Q: How does this starting minibinder sit on its target, an ApeA N-terminal domain-containing protein from Actinomycetes?

Target: MISTLILAQGAAEGYVNWVFLQAGLTPNGTWIDRWSGLRNAARALGRDDRFGLPQEHRKFFNELNAWRNYLLHGDEKARKALHEALEAQGRTDLASEIDILDSAYATSVMTRVESAFRWAEQHSGVQAPFLNGAWVALDEI

Starting design: MKEEFLKAIKETKELSEKLGLEKLYYPFGLKSLHDFIMSDDPEEKKEVLNFVIFVRDLLEKEVSQ

Co-folded model of the target and the binder:
């Protein structure tokens, strides 16, 4: 379950970096900044640039970022920041942050990653590498 | 260090598949591979390798539970 959170953040960062690279742009800023600026990469690829990052995805990425910081650092400041991010998502009254780490939450994380990737595929035209045989090339390396 | 990296990537891929996390692993693995191969700085390569190893160790712990 902890690996799901770490991999979800890594997947989201990896995909948005890939979009920027396909657009001929350097992936600058934080990984969430790159998601917020996805329209710049989409515009460089010749797409409509009027779409901003949906707030539900931004909130989800903030949640993932808070989890990653807490899991890597483990200090009280990071724990409080995680609880604030979870409360912003409507998860209140947590005695411990680990109490929400169950299969339903893991499924929710997977679903929200896929939802964000589908949105970005639609607006950038860059296919997310997890949904097809795009990884065949990686296996051949 | 390239051999060690490719081994860690393969191990992490296999462990992710056992846990049903391949959809998340593939974009993560692609980023890791790109960052490792495209860097000219051995310290950056080592940081990428160490993170993949960290993820591998996390996955191994979860597979064993």
């Amino acid at each position: 379950m902890i690996s799901t959170l770490i991999l979800a953040q890594g997947a989201a960062e990896g995909y948005v970096n890939w979009v920027f690279l396909q657009a001929g742009l350097t992936p600058n800023g934080t990984w969430i900044d790159r998601w917020s600026g996805l329209r710049n990469a989409a515009r460089a690829l010749g797409r409509d640039d009027r779409f901003g990052l949906p707030q539900e995805h931004r909130k989800f990425f903030n949640e993932l970022n808070a989890w990653r910081n807490y899991l890597l650092h483990g200090d009280e400041k990071a724990r409080k920041a995680l609880h604030e991010a979870l409360e912003a998502q409507g998860r209140t009254d947590l005695a411990s942050e680990i109490d929400i780490l169950d299969s339903a939450y893991a499924t929710s994380v997977m679903t929200r990653v896929e939802s964000a990737f589908r949105w970005a595929e639609q607006h950038s035209g860059v296919q997310a590498p997890f949904l097809n045989g795009a990884w065949v090339a990686l296996d051949e390396i | 260090m390239k051999e060690e990296f490719l081994k860690a990537i393969k191990e992490t891929k296999e462990l992710s598949e056992k846990l049903g996390l391949e959809k998340l692993y593939y974009p993560f693995g692609l980023k890791s591979l790109h960052d490792f191969i495209m860097s000219d700085d051995p310290e950056e390569k080592k940081e990428v390798l160490n993170f993949v190893i960290f993820v591998r160790d996390l996955l191994e712990k979860e597979v064993s539970q």

A: The structures and outcomes here are computed, not measured, so real binding may differ. The binder's second helix forms most of the interface. Its Leu24, Pro27 and Phe28 cover a nonpolar patch around target Leu7, Gly10 and Ala11, while its Tyr26 and Leu30 meet target Phe130, Trp135 and Trp18. The third helix lies against the target's N-terminal end, and Lys13 in the first forms a salt bridge with target Asp139.

Q: What does the binder edit Pro27Val do?

A: It is predicted to impair binding severely. Proline rests against target Ala11 and Pro129, whereas the valine candidate has no reliable placement. The compact ring may fit where a branched side chain cannot.

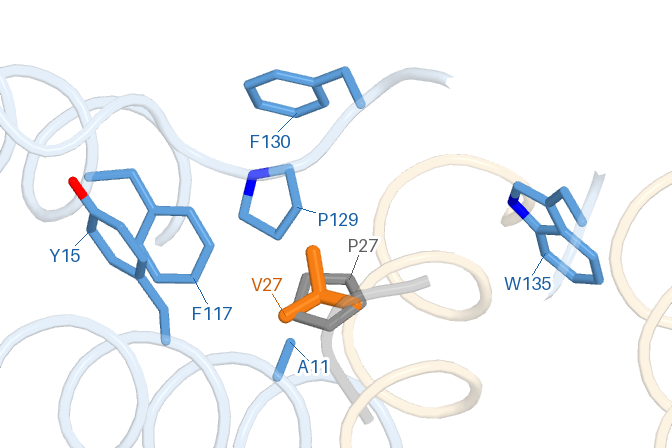
Pro27Val near target Ala11, Tyr15 and Pro129, with the old side chain gray, the new one orange and target residues blue. These views use one predicted model apiece and draw its polar contacts as dashes; some don't hold up in repeat predictions, and the text doesn't count them.

Q: What about Ser16Gln + Lys31Gln + Leu33Asn?

A: This candidate is expected to hurt badly. Originally, Ser16 in the first helix grazes target Leu7, Lys31 lies against target Glu13 and Gly14, and Leu33 meets target Leu138. No dependable pose emerges afterward, and no single edit can be blamed.

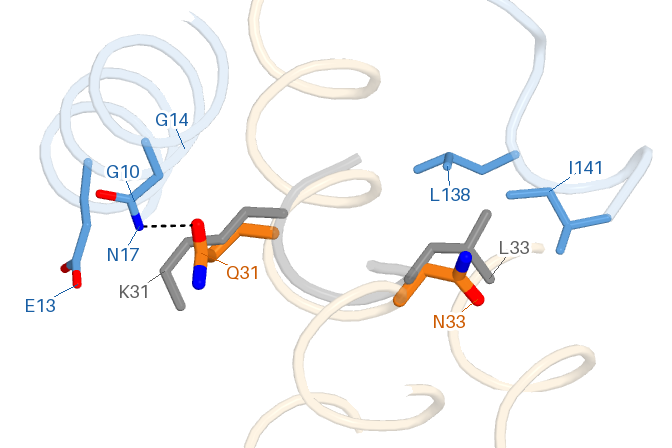
Lys31Gln + Leu33Asn near target Glu13, Gly14 and Leu138.

Q: And Glu62Ser, in the third helix?

A: It is predicted to impair binding. Glutamate hydrogen-bonds to the backbone of target Met1, Ile2 and Ser3, and to the Ser3 side chain. Serine only brushes Met1 and Ser3, probably being too short to sustain that network.

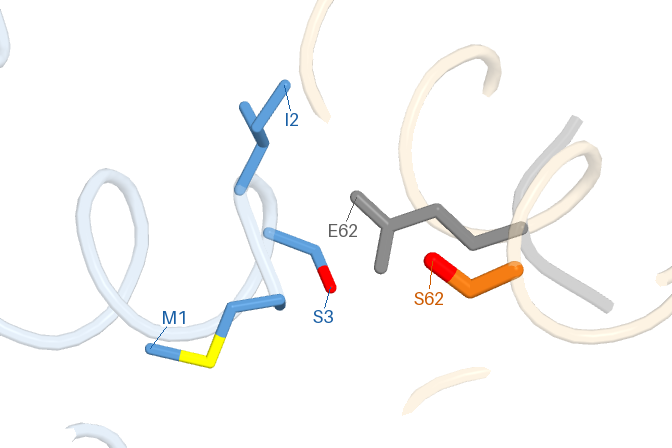
Glu62Ser beside target Met1, Ile2 and Ser3.

Q: How does Lys23Glu fare?

A: The edit is expected to hurt. Both side chains reach from the second helix to target Phe130, but glutamate puts a negative charge near target Glu114. That repulsion may outweigh gains elsewhere, including a salt bridge from binder Lys31 to target Glu13.

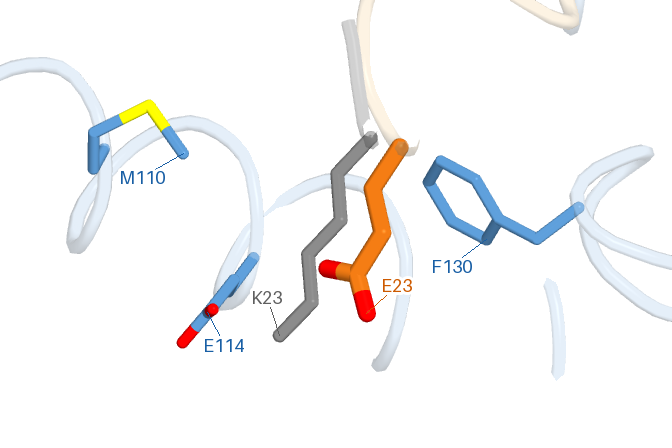
Lys23Glu near target Met110, Glu114 and Phe130.

Q: What happens with Leu24Ile?

A: Impaired binding is predicted. Leucine nestles among target Leu7, Ala8, Ala11, Met110 and Val113. Isoleucine picks up target Thr4 but loses Ala11 and Val113, suggesting that shape matters here as well as hydrophobicity.

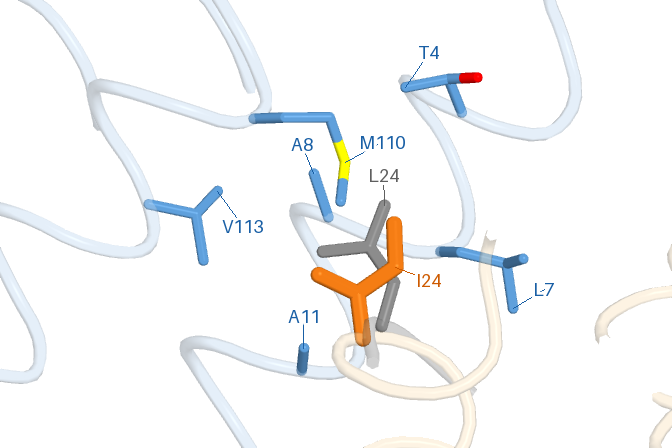
Leu24Ile among target Thr4, Leu7, Ala11 and Val113.

Q: And Lys23Met + His34Tyr?

A: Together they are predicted to improve binding, so this candidate replaces the starting design as the best design so far. Met23 keeps target Phe130 and adds Met110, Val113, Glu114 and Leu131, while Tyr34 touches target Leu21 as histidine does. Binder Leu6 gains target Ile141, and binder Leu33 leaves target Leu138. A flexible, uncharged methionine plausibly suits its largely nonpolar surroundings, though neither edit is tested alone.

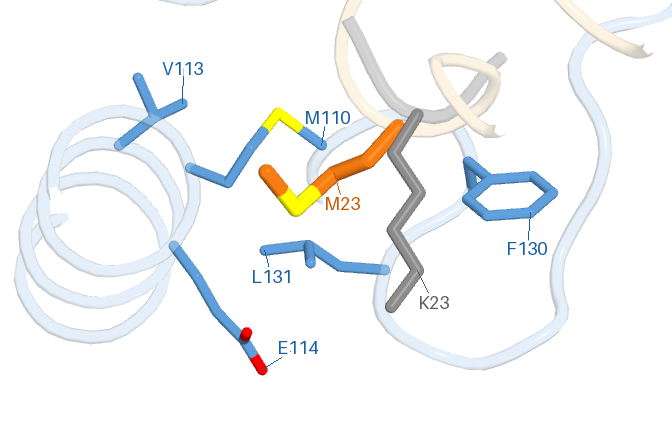
Lys23Met among target Met110, Val113, Glu114, Phe130 and Leu131.

Q: On that design, what does Leu21Glu + Leu24Gln + Phe28Met do?

A: It is expected to hurt greatly. All three original side chains touch target Leu7, and both leucines also reach target Thr4 and Met110. The candidate cannot be placed with confidence, perhaps because polar groups are costly to bury there.

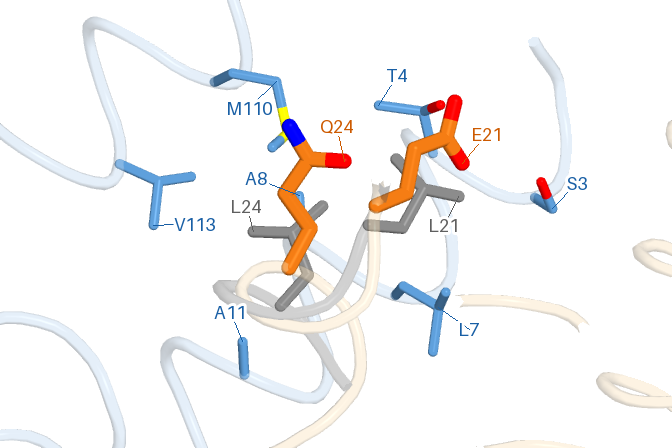
Leu21Glu + Leu24Gln, overlaid on the earlier design's pose, near target Thr4, Leu7 and Met110.

Q: How about Leu6Gln + Phe28Val?

A: Predicted binding is about the same, and the edits are not kept. Gln6 only skims target Ile141, where leucine sits snugly, while Val28 retains phenylalanine's partners, target Leu7 and Gly10. Binder Met23 and Leu24 lose some packing and Leu58 gains some. A ring at position 28 seems dispensable.

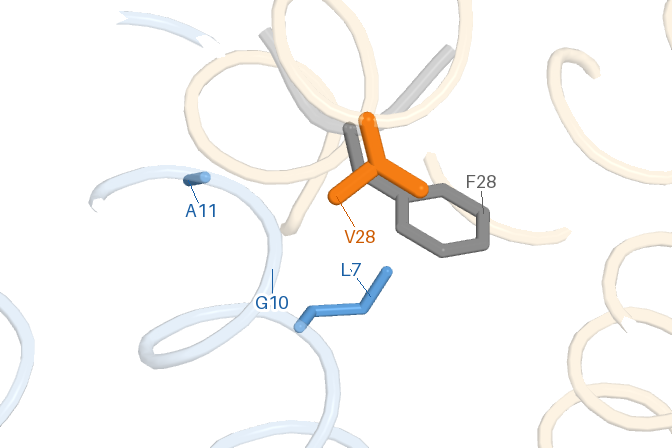
Phe28Val beside target Leu7, Gly10 and Ala11.

Q: What comes of Pro27Ile + Gly29Arg?

A: The pair is predicted to impair binding sharply. Pro27 sits against target Ala11 and Pro129, and Gly29 just reaches target Leu138; with the replacements, no convincing complex forms. Losing proline could suffice, judging from Pro27Val, though arginine's bulk may contribute.

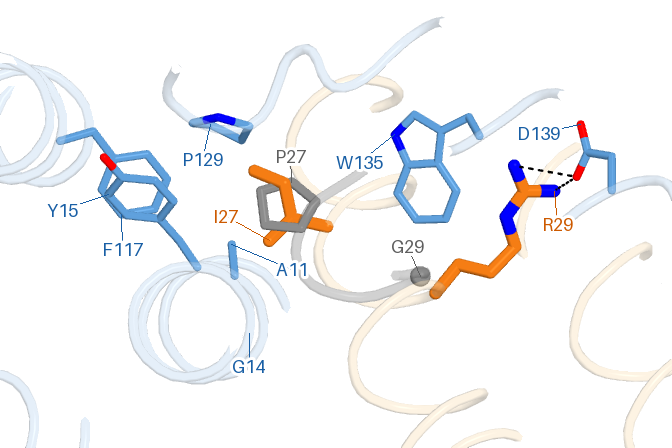
Pro27Ile + Gly29Arg near target Ala11, Pro129 and Asp139.

Q: And Tyr26Thr?

A: Little change in binding is expected, so tyrosine stays. Threonine keeps target Phe130 and Trp135 but gives up target Leu138, which binder Leu33 now touches. A small side chain apparently serves about as well here.

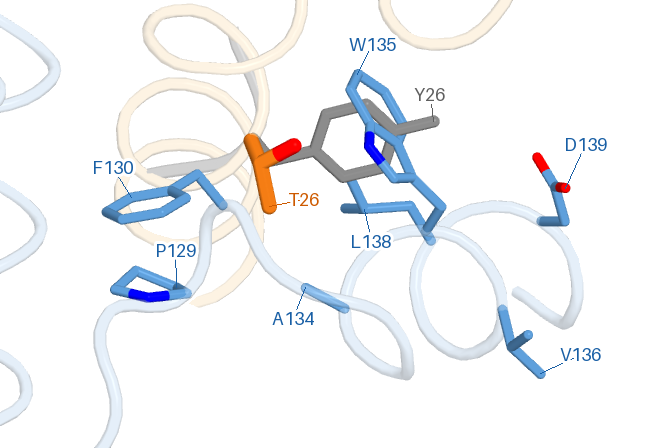
Tyr26Thr near target Phe130, Trp135 and Leu138.

Q: What about Leu24Ile + Tyr26Phe + Leu30Ile?

A: These conservative-looking edits are expected to hurt severely. Beforehand, Leu24 fills its nonpolar site, Tyr26 meets target Phe130, Trp135 and Leu138, and Leu30 meets target Trp18 and Val136. Afterward, the pose is uncertain. Leu24Ile is unfavorable alone in the starting design, and the others may compound it.

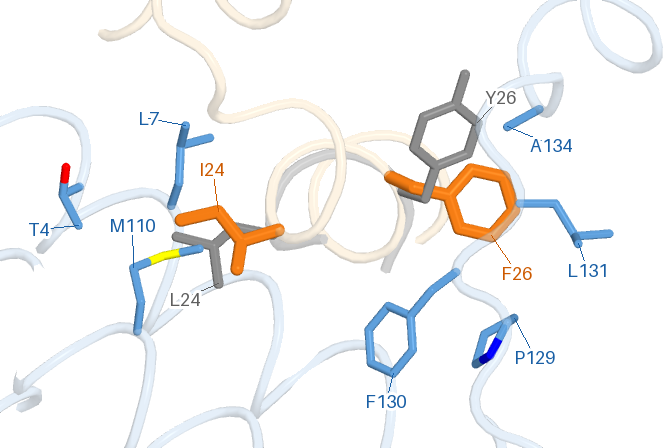
Leu24Ile + Tyr26Phe near target Leu7, Met110 and Phe130.

Q: How does Met23Phe + Leu24Thr + Tyr26Phe do?

A: It is predicted to impair binding greatly. The candidate still docks, but position 23 loses target Leu131, position 24 loses target Thr4 and Val113, and position 26 keeps only target Trp135. Thinner packing across these neighboring sites is a likely cause.

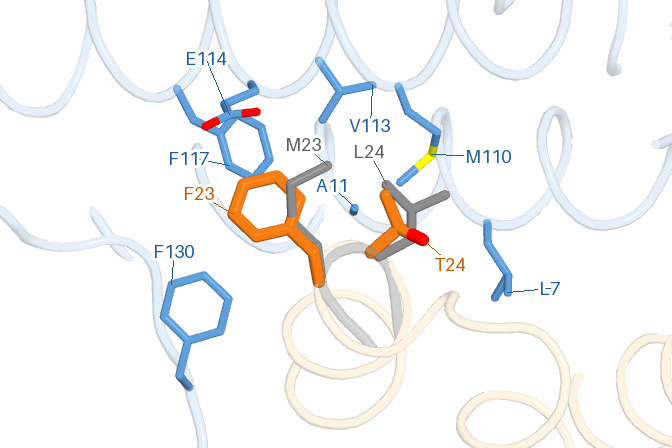
Met23Phe + Leu24Thr near target Leu7, Val113 and Phe130.

Q: And Lys13Gly + Leu24Trp + Lys31Arg?

A: This combination is expected to hurt a great deal. It removes the salt bridge to target Asp139, enlarges the side chain between target Leu7 and Met110, and alters the one beside target Glu13. No trustworthy pose results. Tryptophan may overcrowd its site, and glycine may loosen the first helix.

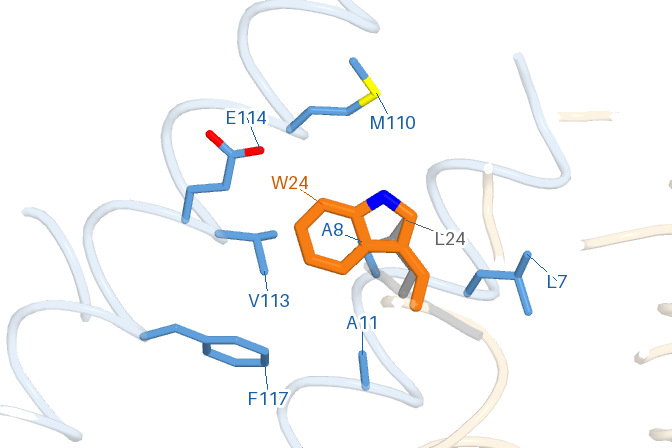
Leu24Trp among target Leu7, Ala11, Met110 and Val113.

Q: What does Leu30Ile + Lys31Leu + Leu33Val do?

A: Strongly impaired binding is predicted. Position 30 keeps target Val136 but trades Trp18 for Leu138. Leu31 adds target Asn17 but offers no positive charge to target Glu13, and Val33 stays on target Ile141. Losing the tryptophan contact or the charge could matter, but their effects cannot be separated.

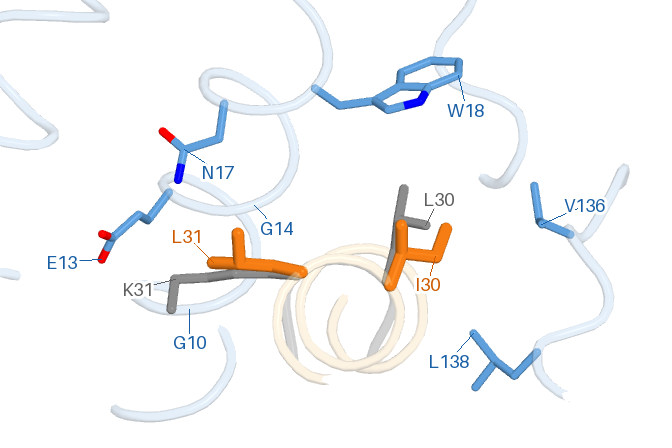
Leu30Ile + Lys31Leu near target Glu13, Asn17, Trp18 and Val136.

Q: How about Leu30Tyr?

A: This edit is expected to help, and it joins Met23 and Tyr34 in the best design so far. Tyrosine keeps target Trp18 and meets Trp135 in place of Val136, although binder Leu6 loses target Ile141. Its broad ring may suit the two tryptophans better than leucine does.

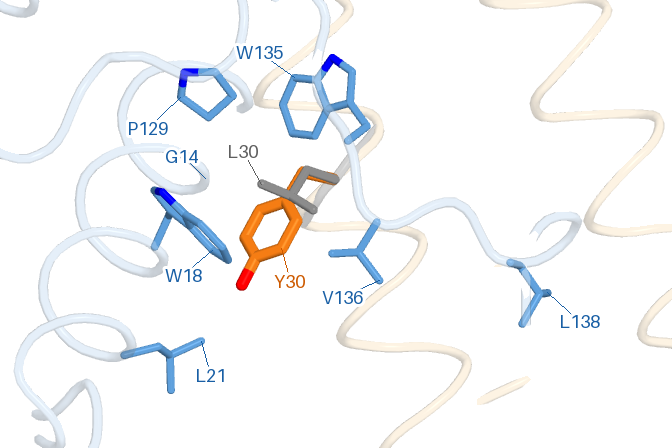
Leu30Tyr near target Trp18, Trp135 and Val136.

Q: From there, what about Glu17Lys + Tyr26Ser + Leu33Ile?

A: The candidate is predicted to improve binding and becomes the best design so far. Neither Glu17 nor Leu33 has a steady partner beforehand, whereas Lys17 reaches from the first helix to target Trp135, and Ile33 lies against target Leu138, Asp139 and Ile141. Ser26 retains target Phe130 and Trp135. Wider coverage of the target's C-terminal loop may explain the gain, which belongs to the edits jointly.

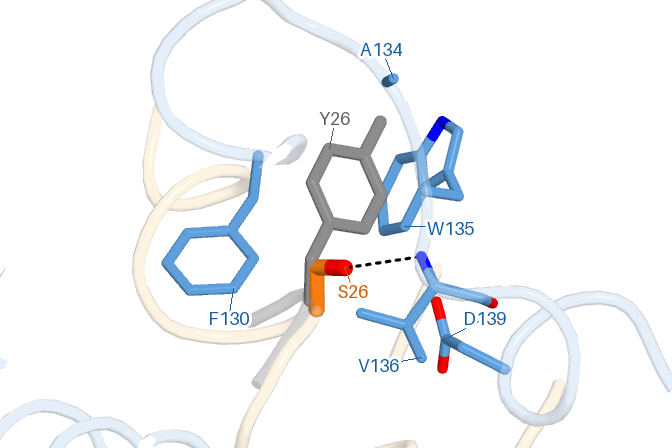
Tyr26Ser near target Phe130, Trp135 and Asp139.

Q: And Pro27Asp + Phe54Gln?

A: They are expected to hurt severely. Pro27 now fits against target Ala11, Gly14, Tyr15 and Phe130, and Phe54 in the third helix touches target Leu72. The candidate has no reliable placement, possibly because both edits bring polar groups to nonpolar surfaces.

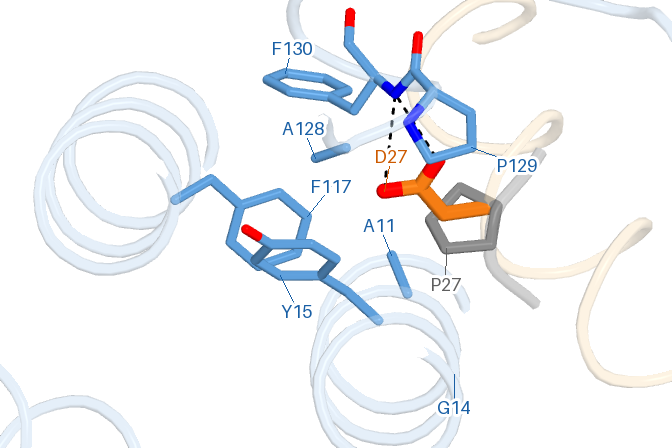
Pro27Asp among target Ala11, Gly14, Tyr15 and Phe130.

Q: What does Glu22Ile do?

A: Binding is predicted to stay much the same, so the edit is not kept. Glutamate in the second helix touches target Trp135, while isoleucine makes no lasting contact. That interaction seems to contribute little.

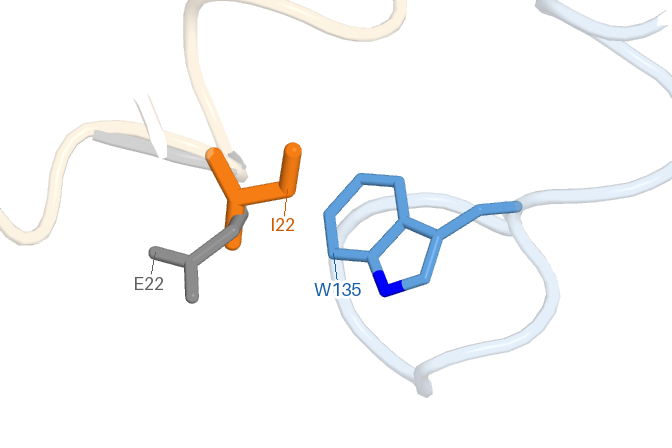
Glu22Ile with target Trp135.

Q: Which design is best overall?

A: It carries Glu17Lys + Lys23Met + Tyr26Ser + Leu30Tyr + Leu33Ile + His34Tyr. Together these are predicted to improve binding greatly over the start, and the interface is modelled with confidence.

Final design: MKEEFLKAIKETKELSKKLGLEMLYSPFGYKSIYDFIMSDDPEEKKEVLNFVIFVRDLLEKEVSQ

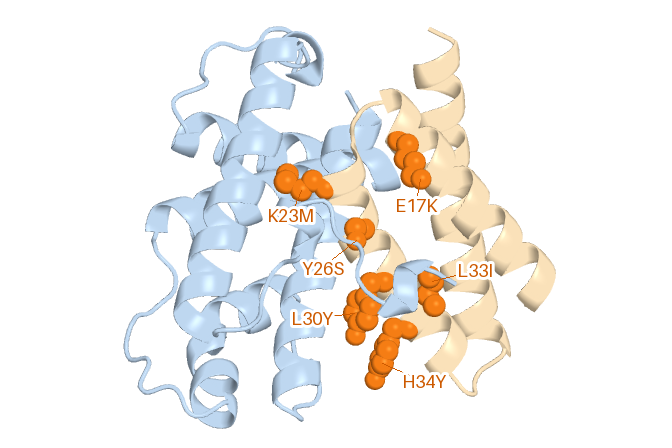
The whole final complex, with the target pale blue, the binder pale orange and side chains that differ from the start as orange spheres.

Q: What does this target want from a binder?

A: The predictions favor a closely fitted nonpolar core on the second helix, with Leu24 between target Leu7 and Val113, and Pro27 against target Ala11. Around it they favor aromatic Tyr30 by target Trp18, and Glu62 hydrogen-bonding to the target's N-terminus. Met23 with Tyr34, and Lys17 with Ser26 and Ile33, are favored as groups, and keeping Lys31 beside target Glu13 is plausible though never isolated. Binder positions 22, 26 and 28 tolerate some change. The predictions argue against replacing Pro27, reshaping Leu24 or making it polar, shortening Glu62, or placing a negative charge beside target Glu114.